An arginine on a target loop stands out at this binding site, where four residues of a nanobody's CDR3 hydrogen-bond to it. The target is a gamma-glutamylcyclotransferase AIG2-like domain-containing protein from Cyanobacteriota. Every structure and effect on binding described here is computed, not measured.

Target sequence: MSSDALCYLFVYGTLKPGERAFASLCEPFAIAAQPAQTIGRLYHLSLGYPAMTTEPGWVQGVLLTLGNTDALVAIDAFEEYYSDRPQSSEYQRSLQTIYDLNQCRLERAWVYTMSLEQVNSSGGLWLPQGYWTEALIL

Starting nanobody: QVQLVESGGGLVQPGGSLRLSCAASGFLIRLYTVNWYRQVPGQGLEWVTSIFRDGHPVYADSVKGRFTVSRDNPKSTVSLQMNSLKPEDTGVYYCMAISKTVFANNHWGQGTQVTVSS

Numbering is sequential along each chain, not by an antibody scheme, and residues belong to the binder unless marked as the target's. CDR3 engages the arginine, target R20, while CDR2 meets the stretch from target D76 to R85 and framework W47 lies against target F29, D70, V73 and A74. This design is the first running best.

In trial 1, the complex carrying S99Y+V102T is predicted to be far less stable than the running best. Originally, the S99 backbone hydrogen-bonds to target R20, and V102 rests against target G48 and E134. The variant cannot be placed reliably, so its contacts cannot tell us whether added bulk or added polarity is responsible.

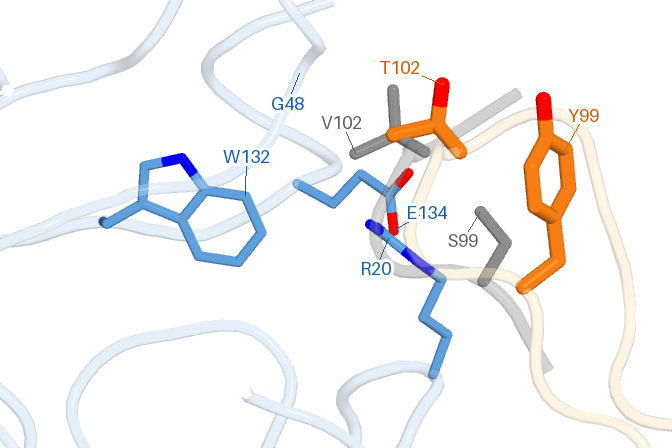
S99Y+V102T beside target R20, G48, W132 and E134, with old side chains gray, new ones orange and target residues blue. Throughout, dashed lines are the polar contacts of just the one model drawn; the text follows the consensus of the predictions, so the two can differ.

In trial 2, R53S+K100I+A104S sharply reduces predicted engagement. R53 normally pairs with target E80, and K100 with target E79 and E90 amid the rings of target Y49, F78 and Y91. A104 only grazes target R20. No dependable pose emerges, but removing two positive charges from an acidic site is a plausible cause.

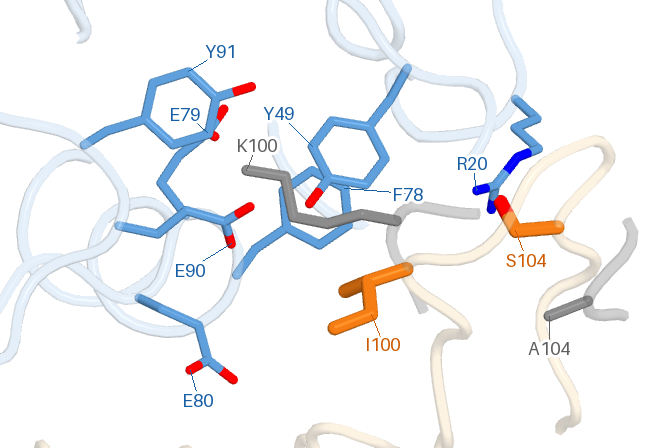
K100I and A104S, overlaid on the earlier pose, near target R20, Y49, E79 and E90.

Introducing S99G+T101G+V102I in trial 3 greatly lowers predicted affinity and leaves the binding mode uncertain. S99 and T101 both reach target R20 through their backbones. Glycine retains those atoms but may make the loop too flexible, and isoleucine may fit less well against target G48.

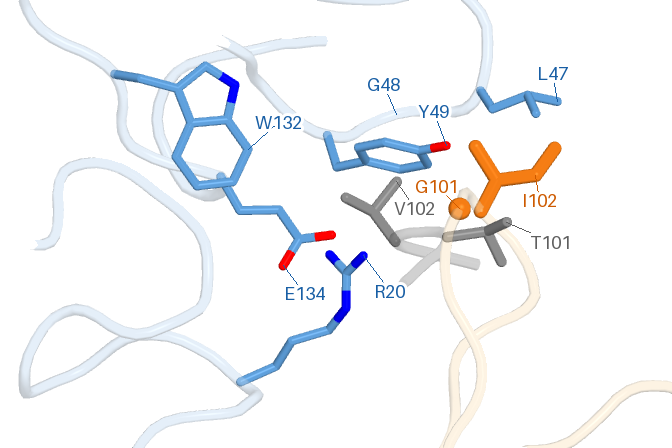
T101G and V102I near target R20, G48, Y49 and E134.

Trial 4, S99F alone, is predicted to bring a large loss of affinity, with no trustworthy pose. Since S99 binds target R20 through its backbone, the ring may act indirectly, by disturbing the shape of CDR3.

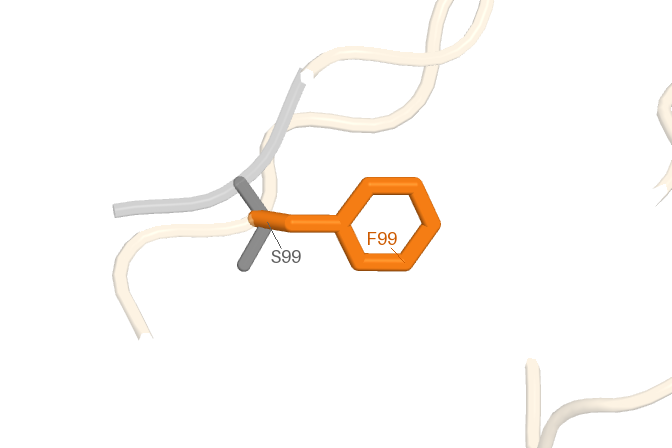
S99F, with no target residue close enough to be drawn.

Predicted binding after H56T, in trial 5, is on par with the running best. Histidine lies against target Y82, whereas threonine hydrogen-bonds to target R85. One contact apparently offsets the other, and H56 stays.

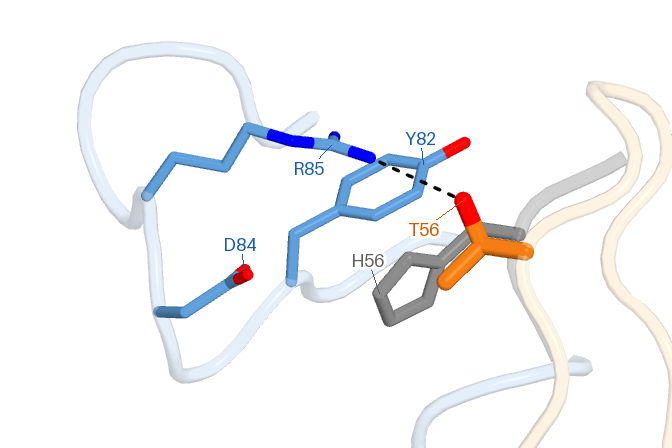
H56T beside target Y82, D84 and R85.

Carrying F52W+D54S+T101K, the modelled complex of trial 6 appears far less stable. W52 covers the same target residues as F52, and K101 gains contacts with target Y49 and E90. However, S54 lacks the aspartate's hydrogen bond to target Y82 and salt bridge to target R85, while T33 leaves target A77 and H56 leaves target Y82. These losses seem to outweigh the gains.

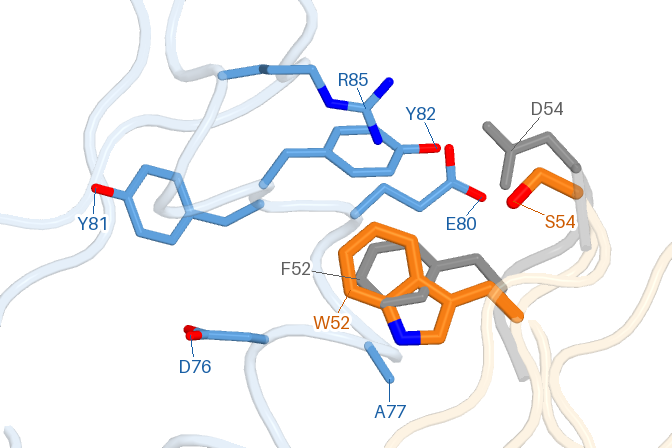
F52W and D54S beside target A77, E80, Y82 and R85.

The computed effect of S99N, in trial 7, is much weaker engagement and an unresolved pose. Even a modest polar replacement is costly, suggesting that the loop facing target R20 depends on serine's small size or particular geometry.

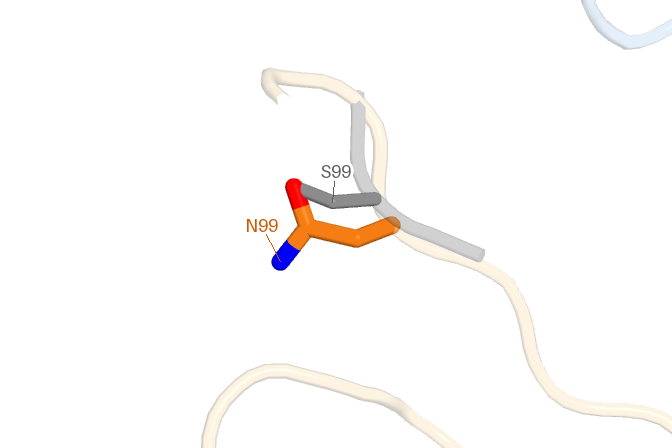
S99N, with no target residue within drawing distance.

Introducing N35K+F52W+Y59F in trial 8 steeply lowers expected affinity. N35 and Y59 only brush target L25 and V73, respectively, while F52 has a broad footprint around target A77. A charge near the leucine or an oversized ring could be harmful, but without a reliable pose neither can be singled out.

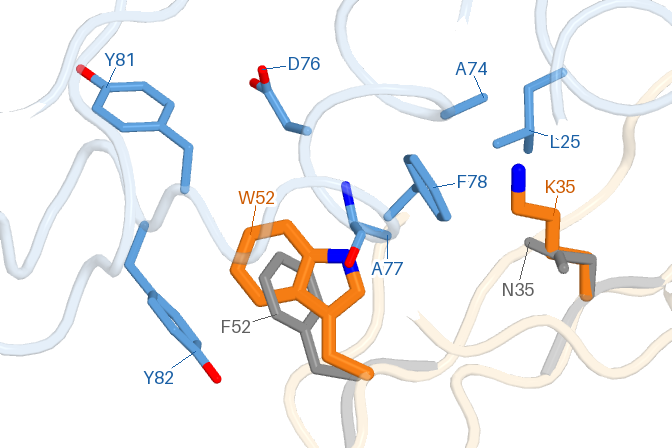
N35K and F52W, overlaid on the earlier pose, near target L25, A77, F78 and Y82.

For I98L+T101Q, trial 9 predicts a large loss of affinity and no settled binding mode. I98 normally fills a hydrophobic patch formed by target A21, L25 and F78. Leucine's different branching may suit it poorly, or glutamine may unsettle the backbone bond to target R20.

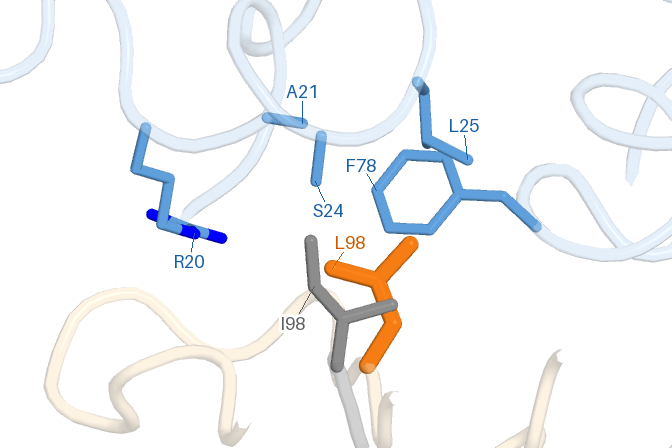
I98L among target A21, L25 and F78.

After H56V+M96L, in trial 10, predicted binding is far worse than that of the running best. Shorter, branched side chains might not reproduce the packing of H56 against target Y82 and M96 against target S24, though the model is too uncertain to show this.

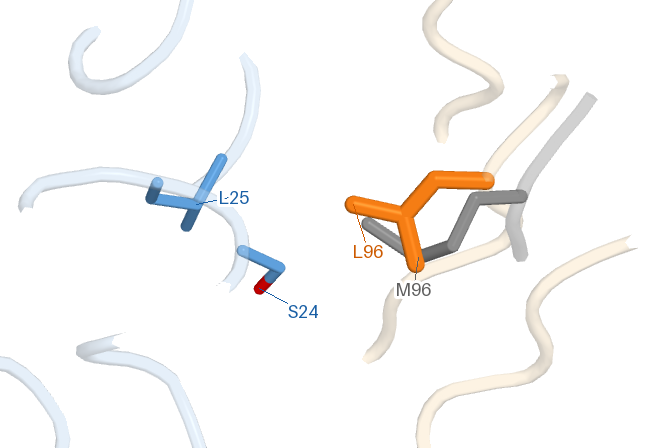
M96L beside target S24 and L25.

With R53K+I98P, the complex in trial 11 is predicted to be far less stable and has no convincing pose. Lysine preserves the charge facing target E80. Proline is the more drastic change, since it could distort CDR3 and vacate the hydrophobic patch, but this trial does not separate them.

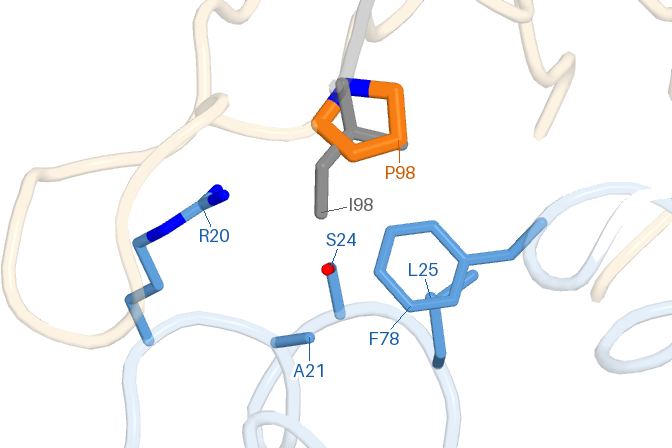
I98P, overlaid on the earlier pose, near target A21, L25 and F78.

In trial 12, F103Y improves predicted engagement. The phenylalanine has no lasting target contact, but tyrosine settles against target L47 and G48. T101 gains a hydrogen bond to the target L47 backbone, V102 meets target R20, and Y37 packs against target S24. S99 and K100 give up their backbone bonds to target R20, and K100 its salt bridge with target E79. The added hydroxyl seems to favor a different seating of the loop, and this variant becomes the running best.

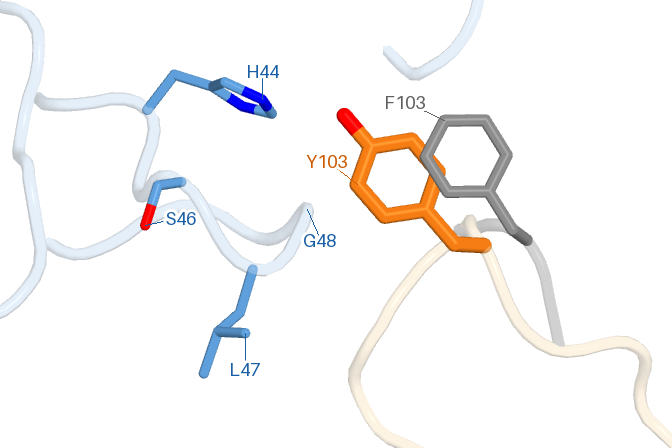
F103Y beside target H44, S46, L47 and G48.

Introducing D54L+H56E+S99Q in trial 13 greatly lowers predicted affinity. L54 cannot make the aspartate's polar bonds to target Y82 and R85, E56 loses hold of target Y82, and T33 parts from target A77. Position 99 merely trades a glancing contact with target F78 for one with target R20. The weakened CDR2 contacts may explain the loss, though a larger residue at 99 is also suspect.

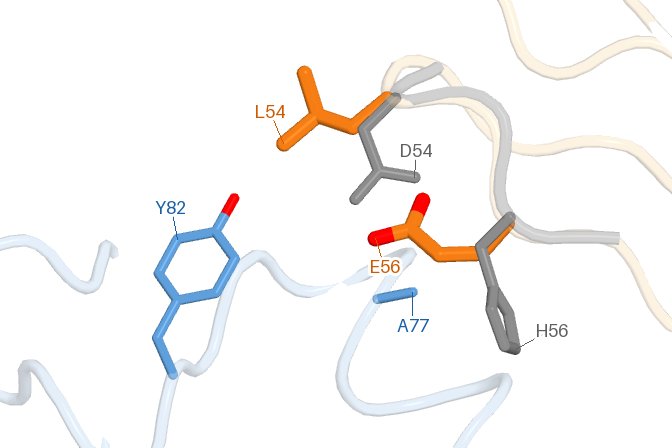
D54L and H56E near target A77 and Y82, with the old binder overlaid on the new pose.

Trial 14, R53K+A104L, gives a predicted gain in affinity, and both substitutions are carried forward. K53 keeps the arginine's packing and salt bridge with target E80, and L104 keeps the backbone bond that A104 now makes to target R20. These unchanged contacts do not explain the gain.

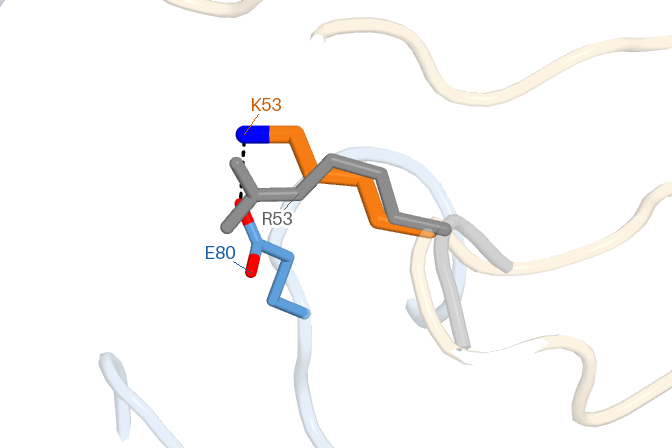
R53K beside target E80.

Predicted binding after T33M, in trial 15, is far worse than that of the running best. Methionine keeps contact with target A77 and reaches target F78, but forfeits the hydrogen bond to the target A77 backbone. F52 also loses packing against target E80 and Y81, and K53 against target E80, suggesting that the longer side chain crowds CDR2.

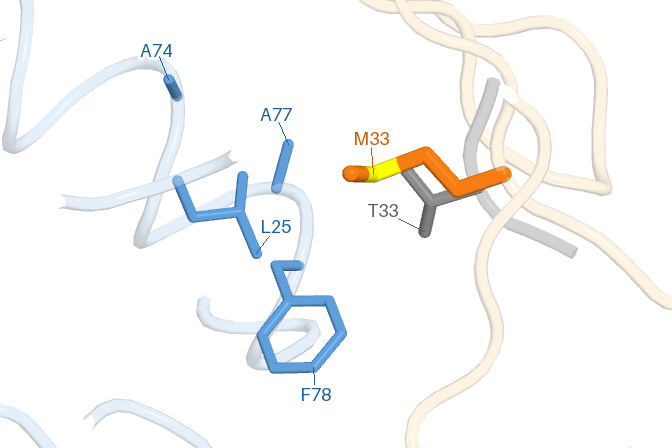
T33M among target L25, A74, A77 and F78.

Carrying T33M+F52T+D54N, the modelled complex of trial 16 appears more stable and becomes the running best. M33 again lies against target A77 and F78, and V58 now reaches target A77. Yet T52 touches only target A77, and N54 merely grazes target E80, without the former bonds to target Y82 and R85. Also lost are the packing of K53 against target E80 and V102 against target R20, and a K100 bond to the target E79 backbone. Because T33M alone is harmful, the gain depends on its companions, perhaps because the smaller T52 makes room for methionine.

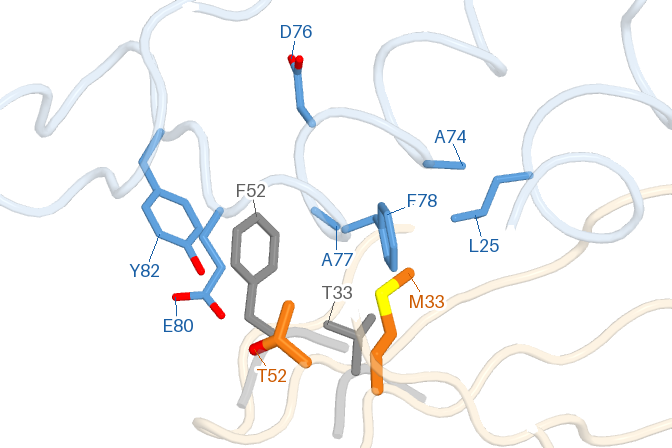
T33M and F52T near target A77, F78, E80 and Y82.

The best design overall carries T33M+F52T+R53K+D54N+F103Y+A104L and is predicted, with a confidently modelled interface, to bind far better than the start.

Final sequence: QVQLVESGGGLVQPGGSLRLSCAASGFLIRLYMVNWYRQVPGQGLEWVTSITKNGHPVYADSVKGRFTVSRDNPKSTVSLQMNSLKPEDTGVYYCMAISKTVYLNNHWGQGTQVTVSS

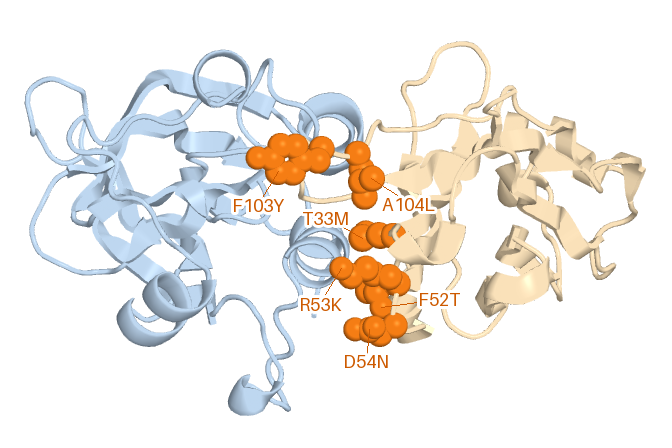
The final complex, with the target pale blue, the binder pale orange and side chains that differ from the start as orange spheres.

Against this target, the predictions favor a CDR3 that offers hydrogen bonds to target R20 from N106 and the backbones of residues 101, 102 and 104, with V102 and a tyrosine at 103 lying against target G48. The best design keeps a lysine at 100 to pack against aromatic rings and pair with target E80 and E90. It covers the target's helices with the hydrophobic and aromatic side chains of Y37, W47, V58, M96, I98 and W108. Methionine at 33 is favored in company with T52 and N54, K53 and L104 are favored as a pair, and position 56 accepts histidine or threonine in the starting design. The predictions argue against replacing S99 or placing M33 alongside F52 and D54. Less directly, the combined substitutions caution against tryptophan at 52, altering I98, adding glycines to CDR3, or removing the positive charges that face the target's glutamates.